Engineer: The target is the bacterial aldehyde stress transcriptional regulator AdhR: MNIAQVAKQFGLTAATLRYYERVGLIPPVKRKESGIRDYDEEDIKWIEFIKCMRNAGLSIEALIEYTTLFTEGDRTVEARKNILADERQRLIEKRKEIDDTIKRLDTKIDDYDGKLRENEAKLKSRPKTESLHG

The starting antibody Fv, numbered sequentially along each chain, is: VH: QVQLVQSGAEVKKPGASVKVSCKGSGYSIKYSIIHWVRQAPGQRLEWIGEIFPRTGDTKYNQKFKGRVTLTVDISASTAYMELSSLRSEDTAVYYCARLDVGPTDTLFMIWGQGTLVTVSS VL: DVVMTQSPLSLPVTPGEPASISCRSSQSAEIREGEQQLNWYLQKPGQSPQLLIYGASNRASGVPDRFSGSGSGTDFTLKISRVEAEDVGVYYCMQSNPLQSTFGQGTKVEIK

Modelled complex:
Amino acid sequence: MNIAQVAKQFGLTAATLRYYERVGLIPPVKRKESGIRDYDEEDIKWIEFIKCMRNAGLSIEALIEYTTLFTEGDRTVEARKNILADERQRLIEKRKEIDDTIKRLDTKIDDYDGKLRENEAKLKSRPKTESLHG
Amino acid sequence: QVQLVQSGAEVKKPGASVKVSCKGSGYSIKYSIIHWVRQAPGQRLEWIGEIFPRTGDTKYNQKFKGRVTLTVDISASTAYMELSSLRSEDTAVYYCARLDVGPTDTLFMIWGQGTLVTVSS
Amino acid sequence: DVVMTQSPLSLPVTPGEPASISCRSSQSAEIREGEQQLNWYLQKPGQSPQLLIYGASNRASGVPDRFSGSGSGTDFTLKISRVEAEDVGVYYCMQSNPLQSTFGQGTKVEIK
């Protein structure tokens, strides 16, 4: 595939794909004799991986180091694992922050529902006939 | 805040050299492409070159090749531009800029404030 | 050497109206992969330049959608759909090739 086809497939620009390769987010892409980039299946899988990880919130620095270490071969397997483990831990900590925020919103929503129901009961001036409401 | 802060204005004589520094704050410049651009008084912008700090790879405007050297000190998060054999035509404001990718995969640049270099006899 | 020619060199505008700037290159901005190596920059009065458009038509992060770029080969256009007072300054196109990058002369946009 050429760069325009790959850009379209991933919702990227050709400029961003060149940037990816230049900074080391993806390994070097083979070129045809004309000098045009020729993305193979493995290149496509790598771009998919990088885009997925960036969407998940992994840092660009960690992903560049991961890709660099990968191209150095099997001697870096443990170092690469450690990069992913560190980023996983950072995401776990972020998840906890999000969970705490959701919990605060739940409390505020419950408070709003309580106040709304109390005010509605006063305005309607009707006896409660059932316990279906909160 | 991500910022680039450049060294102060310089006055030089013809034939001297100047070295302008560009210090990044926030996240490291190691993974950004660093560009250098100048602007003589009343003139258009002129691209000088670029460096990729992680590898040390450089690309120079042919006009300046042989007189300009781009370097980086990653531990100090600082890029440098050295221009030698100065002439009065080299009087300009010199800018550094970093090219990065944002969370939505769009590119953006952050620019230094500029450094005035005056070459006069 | 690449020669970049902008038109007009001075562009007085009324806020709320559209504006258009042309950039022509002596050599095609299209590289081997068929993409356009042309950027647009804005330098507001007293400020450093800022990137607006890269690859002829892609807005940089944080650039309002009233800015759009188009063109291919040797002929490129930057459009501002509704000019705002903060849009004043000098607009530059820049072409890149494997050897170097070259800026146009600039177009000064100012309020009438």

Analyst: Every structure and outcome here reflects a computed view of the interface, not a laboratory measurement.

Engineer: The first round changes light-chain Arg32 to Tyr and Glu35 to Arg. Arg32 rests against target Gly35, while Glu35 touches target Ala14 and forms a salt bridge with Arg18.

Analyst: This is a poorer predicted binder, so the start remains the reference. No reliable pose emerges, but reversing the charge beside target Arg18 plausibly turns attraction into repulsion.

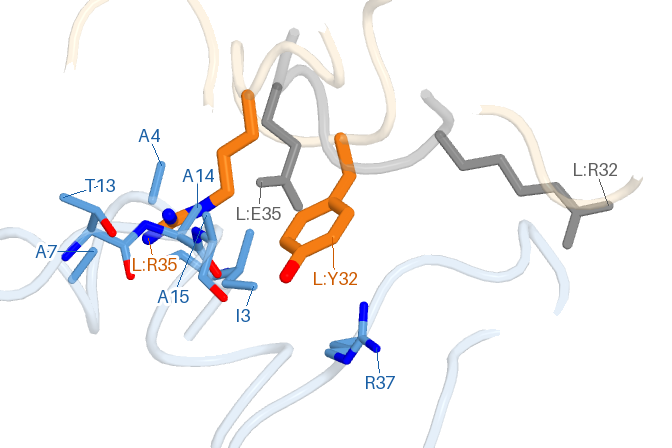
Light-chain Arg32 to Tyr and Glu35 to Arg, overlaid on the earlier pose, with old side chains gray, new ones orange and target residues, including Ala14 and Arg37, blue. Dashes in these pictures mark polar contacts in a single prediction; the text goes by what most predictions agree on, which may be fewer bonds.

Engineer: What about light-chain Ile31 to Trp and Glu33 to Ser? Ile31 contacts target Arg18; Glu33 touches target Ile3 and Ile36 and pairs with Arg31 and Arg37.

Analyst: The variant is a poorer predicted binder, with uncertain placement. Serine cannot replace those salt bridges, and tryptophan may be too bulky.

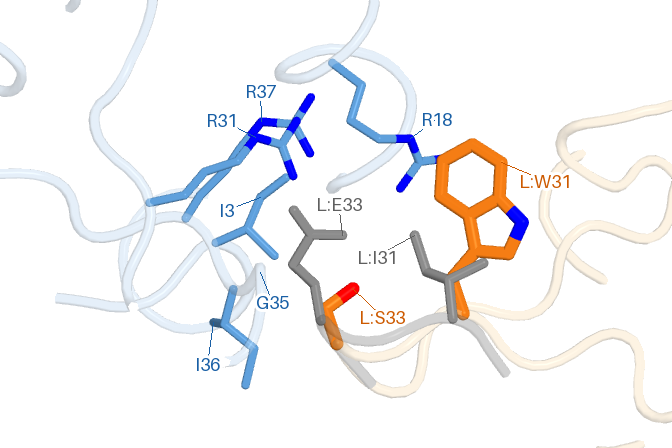
Light-chain Ile31 to Trp and Glu33 to Ser near target Arg18, Arg31 and Arg37.

Engineer: Next come heavy-chain Glu50 to Arg and Phe52 to Gly, in CDR-H2. Glu50 forms a salt bridge with target Arg22, and Phe52 lies against target Val23.

Analyst: Again the result is a poorer predicted binder without a dependable pose. Arginine probably repels target Arg22, while glycine offers no side chain for packing.

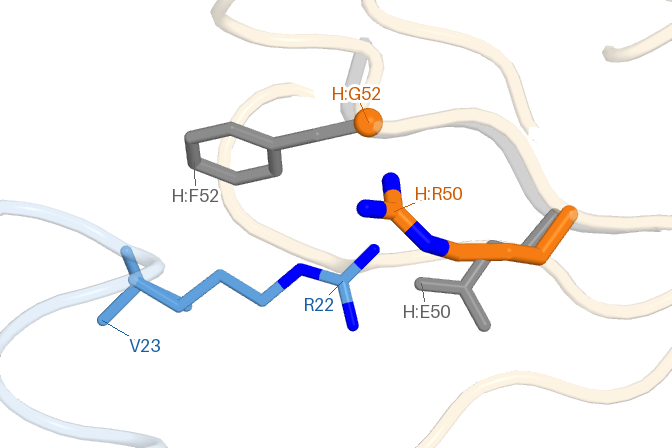
Heavy-chain Glu50 to Arg and Phe52 to Gly, overlaid on the earlier pose beside target Arg22 and Val23.

Engineer: And heavy-chain Leu107 to Ile with light-chain Tyr54 to Asn? Both old residues touch target Ala15, and Leu107 also meets Tyr19.

Analyst: Predicted binding is about unchanged, and the reference stays. Ile107 keeps leucine's contacts and adds target Thr16, while Asn54 only grazes Thr13 and Ala15. Small gains and losses may cancel.

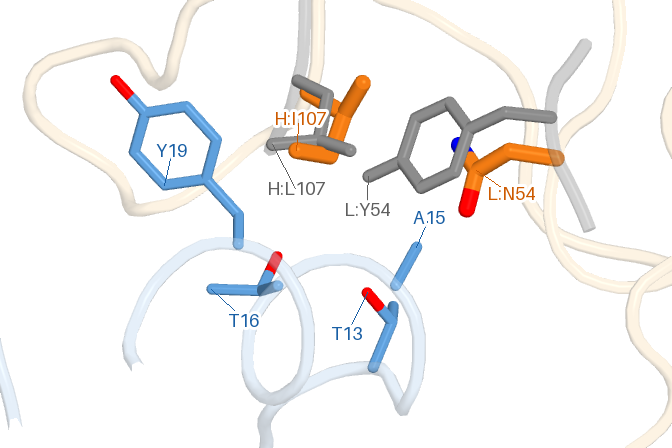
Heavy-chain Leu107 to Ile and light-chain Tyr54 to Asn near target Ala15, Thr16 and Tyr19.

Engineer: How do heavy-chain Phe52 to Val and Val101 to Phe fare? The old residues contact target Val23 and Tyr19, respectively.

Analyst: They give a better predicted binder, which becomes the reference. Val52 just brushes target Arg22, while Phe101, in CDR-H3, reaches Tyr19, Tyr20, Val23, Leu25 and Ile60. Covering that hydrophobic patch may help, but neither substitution is tested alone.

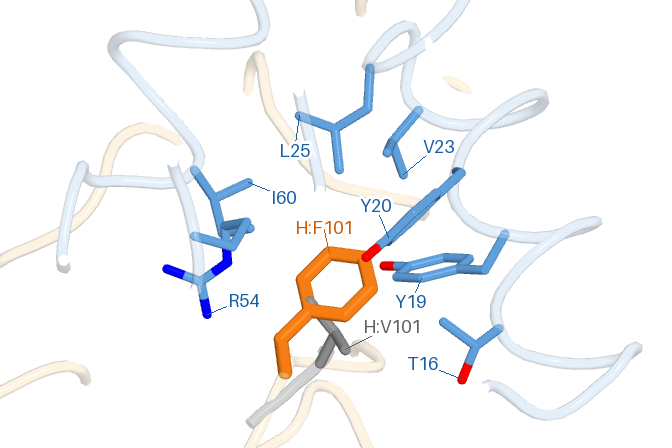
Heavy-chain Val101 to Phe among target Tyr19, Tyr20, Val23 and Ile60.

Engineer: Now take heavy-chain Glu50 to Trp and light-chain Glu33 to Tyr. These glutamates pair with target Arg22 and Arg37, respectively.

Analyst: That makes a far poorer predicted binder. Trp50 hardly reaches target Arg22, and Tyr33 sits against target Asn2 and Ala4. Losing both salt bridges is the likely cost.

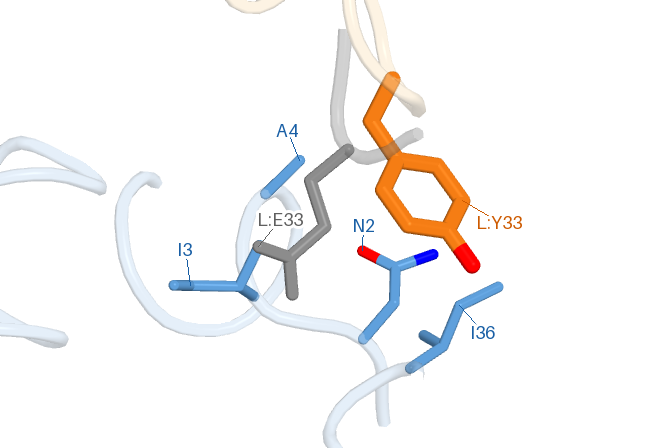
Light-chain Glu33 to Tyr near target Asn2 and Ala4, with the old binder overlaid on the new pose.

Engineer: What of heavy-chain Thr104 to Trp and Leu107 to Gln? Thr104 skims target Leu12, and Leu107 contacts Ala15.

Analyst: A far poorer predicted binder results, with no trustworthy pose. Tryptophan might crowd the loop, and polar glutamine may suit the alanine contact less well.

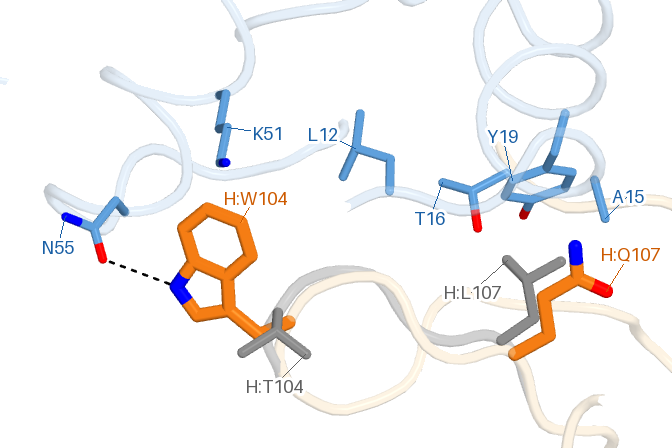
Heavy-chain Thr104 to Trp and Leu107 to Gln near target Leu12 and Ala15.

Engineer: This round pairs heavy-chain Phe101 to Trp with light-chain Arg32 to Asn. Phe101 covers the patch around target Tyr19, and Arg32 now hydrogen-bonds to the backbone of target Ser34.

Analyst: It is a much poorer predicted binder. Trp101 meets target Tyr20, Arg54 and Ile60 but leaves Tyr19, Val23 and Leu25, suggesting the larger ring fits badly. Asn32 touches target Ile3, without the hydrogen bond.

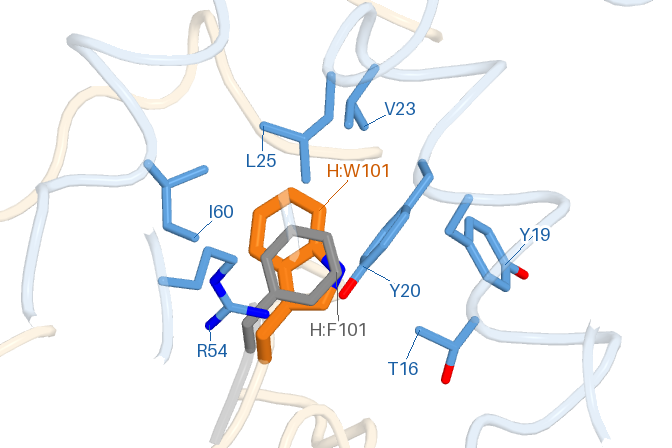
Heavy-chain Phe101 to Trp among target Tyr19, Tyr20, Arg54 and Ile60.

Engineer: And heavy-chain Arg54 to Trp with Phe101 to His? That arginine hydrogen-bonds to the backbone of target Val23, which Phe101 also touches.

Analyst: This too is a far poorer predicted binder. Trp54 gains target Ile64, Glu65 and Thr68 but loses the backbone bond, and the more polar His101 keeps only Tyr19 and Ile60. The losses apparently outweigh the gains.

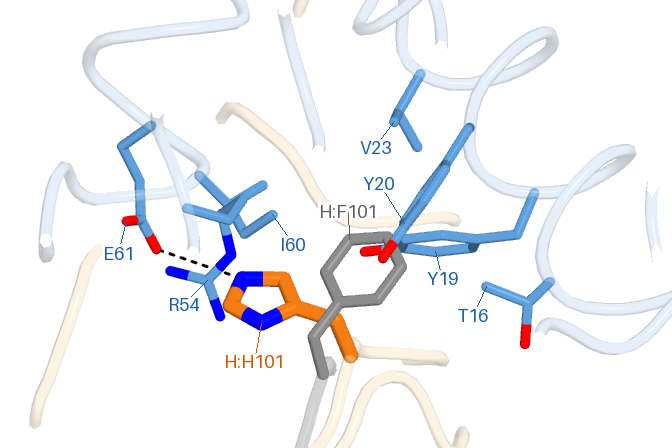
Heavy-chain Phe101 to His near target Tyr19, Val23 and Ile60.

Engineer: Consider heavy-chain Asp105 to Ile and Leu107 to Phe. Asp105 hydrogen-bonds to target Thr16 and Tyr20 and pairs with target Arg54; Leu107 touches Ala15.

Analyst: The pair yields a far poorer predicted binder whose placement is unresolved. Isoleucine cannot reproduce the carboxylate's polar bonds, which probably matters, though phenylalanine's bulk may contribute.

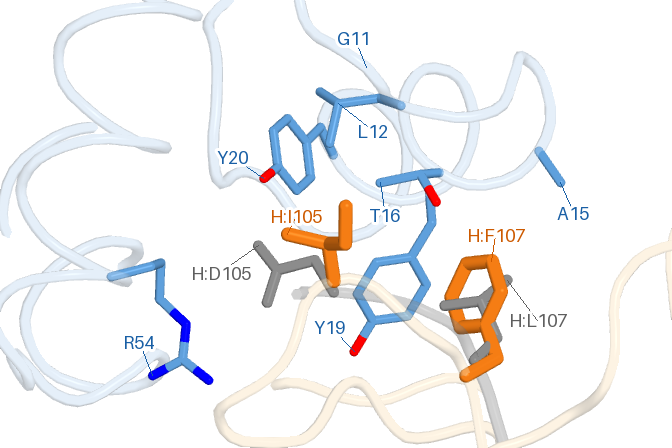
Heavy-chain Asp105 to Ile and Leu107 to Phe near target Ala15, Tyr20 and Arg54.

Engineer: What happens with heavy-chain Phe101 to Val and light-chain Arg32 to Ile? The old residues contact the target's Tyr19 patch and Ser34 backbone, respectively.

Analyst: This is a better predicted binder and the new reference. Val101 keeps target Tyr19 and Ile60, while Ile32 touches target Arg18 and bonds to it through its own backbone. Heavy-chain Gly102 regains a backbone hydrogen bond to target Arg54, and heavy-chain Asp105 a salt bridge to Lys51. Valine may let the loop settle, though Ile32 could equally explain the gain.

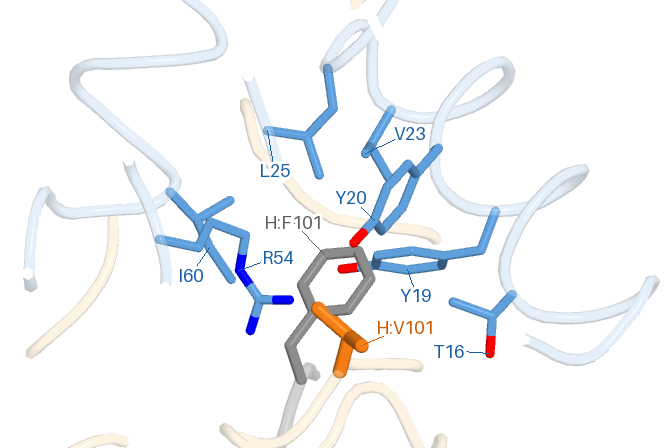
Heavy-chain Phe101 to Val near target Tyr19, Arg54 and Ile60.

Engineer: Next are heavy-chain Ile33 to Gln and Arg54 to Val. Ile33, in CDR-H1, lies against target Tyr19, Arg22 and Val23; the arginine bonds to Val23's backbone and touches Gly24.

Analyst: Together they make a much poorer predicted binder. Gln33 retains only target Tyr19, and Val54 scarcely meets Val23, suggesting a looser hold on that helix end.

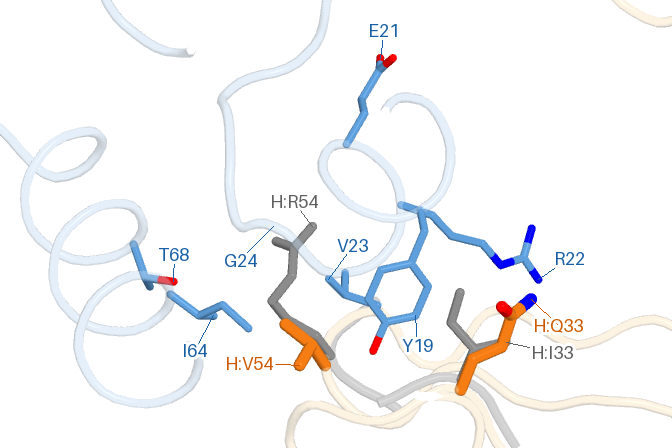
Heavy-chain Ile33 to Gln and Arg54 to Val near target Tyr19, Arg22 and Val23.

Engineer: How about heavy-chain Val52 to Asp and Val101 to Trp? Val52 rests on target Arg22, and Val101 on Tyr19 and Ile60.

Analyst: The outcome is a far poorer predicted binder, with no reliable contacts to explain it. Tryptophan may again be too large, but the aspartate's share is unknown.

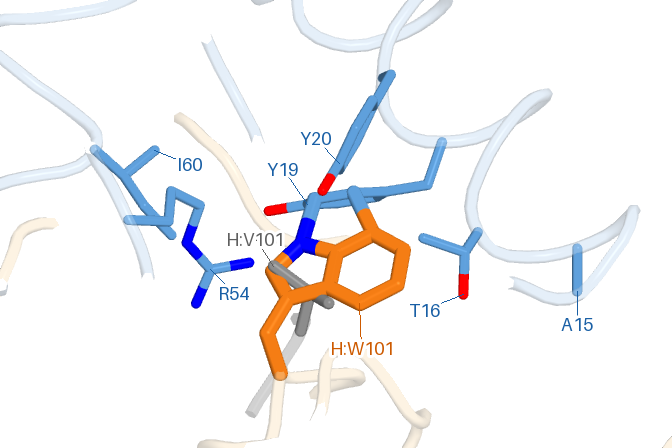
Heavy-chain Val101 to Trp near target Tyr19, Tyr20 and Ile60.

Engineer: And heavy-chain Ile33 to Asp with Asp105 to Thr? Ile33 contacts target Tyr19, Arg22 and Val23, while Asp105 pairs with target Lys51 and Arg54.

Analyst: That variant is a far poorer predicted binder and cannot be placed with confidence. It probably sacrifices both hydrophobic packing and salt bridges.

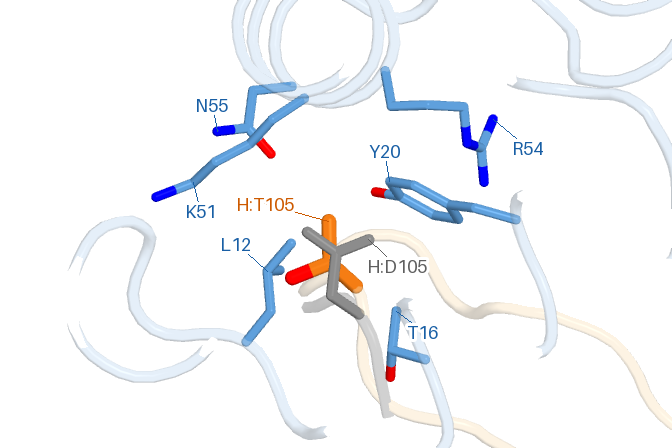
Heavy-chain Asp105 to Thr near target Tyr20, Lys51 and Arg54.

Engineer: Now take heavy-chain Gly102 to Gln and light-chain Ile31 to Asp. Gly102's backbone bonds to target Arg54, and Ile31 has no consistent contact in the reference.

Analyst: They produce a better predicted binder, and both carry forward. Gln102 keeps the backbone bond, and Asp31 forms a salt bridge with target Arg18, which light-chain Ile32 releases. The new charge pair is a plausible reason, though glutamine's effect is not separated from it.

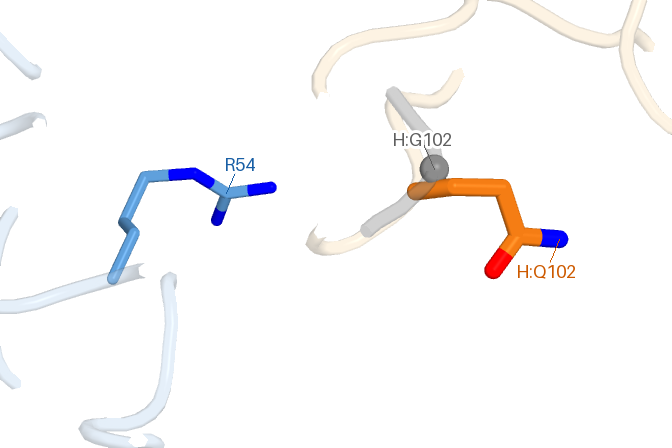
Heavy-chain Gly102 to Gln beside target Arg54.

Engineer: Which design is best overall?

Analyst: That latest one, a far better predicted binder than the start, with a confidently modelled interface. It carries heavy-chain Phe52 to Val and Gly102 to Gln, plus light-chain Ile31 to Asp and Arg32 to Ile: VH: QVQLVQSGAEVKKPGASVKVSCKGSGYSIKYSIIHWVRQAPGQRLEWIGEIVPRTGDTKYNQKFKGRVTLTVDISASTAYMELSSLRSEDTAVYYCARLDVQPTDTLFMIWGQGTLVTVSS VL: DVVMTQSPLSLPVTPGEPASISCRSSQSAEDIEGEQQLNWYLQKPGQSPQLLIYGASNRASGVPDRFSGSGSGTDFTLKISRVEAEDVGVYYCMQSNPLQSTFGQGTKVEIK

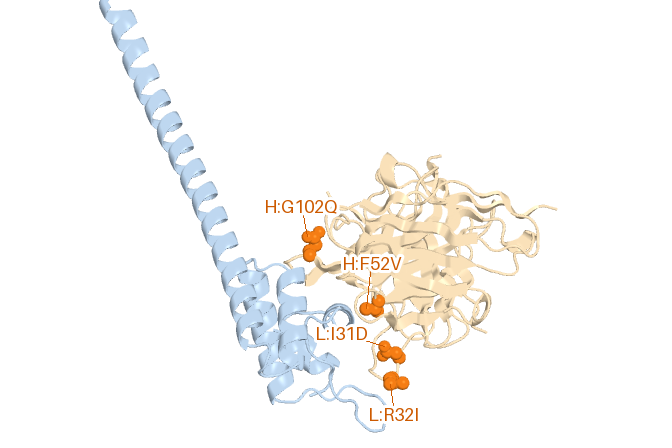
The final complex, with the target pale blue, the binder pale orange and side chains that differ from the start as orange spheres.

Engineer: So what does this target want from a binder?

Analyst: Because substitutions come in pairs, each position's preference is an inference. The predictions favor acidic side chains facing the target's basic ones: heavy-chain Glu50 at Arg22, heavy-chain Asp105 at Lys51 and Arg54, and light-chain Asp31 and Glu33 at Arg18 and Arg37, with light-chain Glu35 nearby.

They also favor moderately sized hydrophobic residues along the target helix from Ala15 to Val23: heavy-chain Ile33, Val52, Val or Phe at 101, and Leu or Ile at 107. Light-chain Ile32 suits the target's Gly35 and Ile36, and heavy-chain Arg54 supplies a hydrogen bond to the backbone of target Val23. They disfavor removing or reversing those acidic charges, making the hydrophobic positions polar, and placing tryptophan at heavy-chain 101.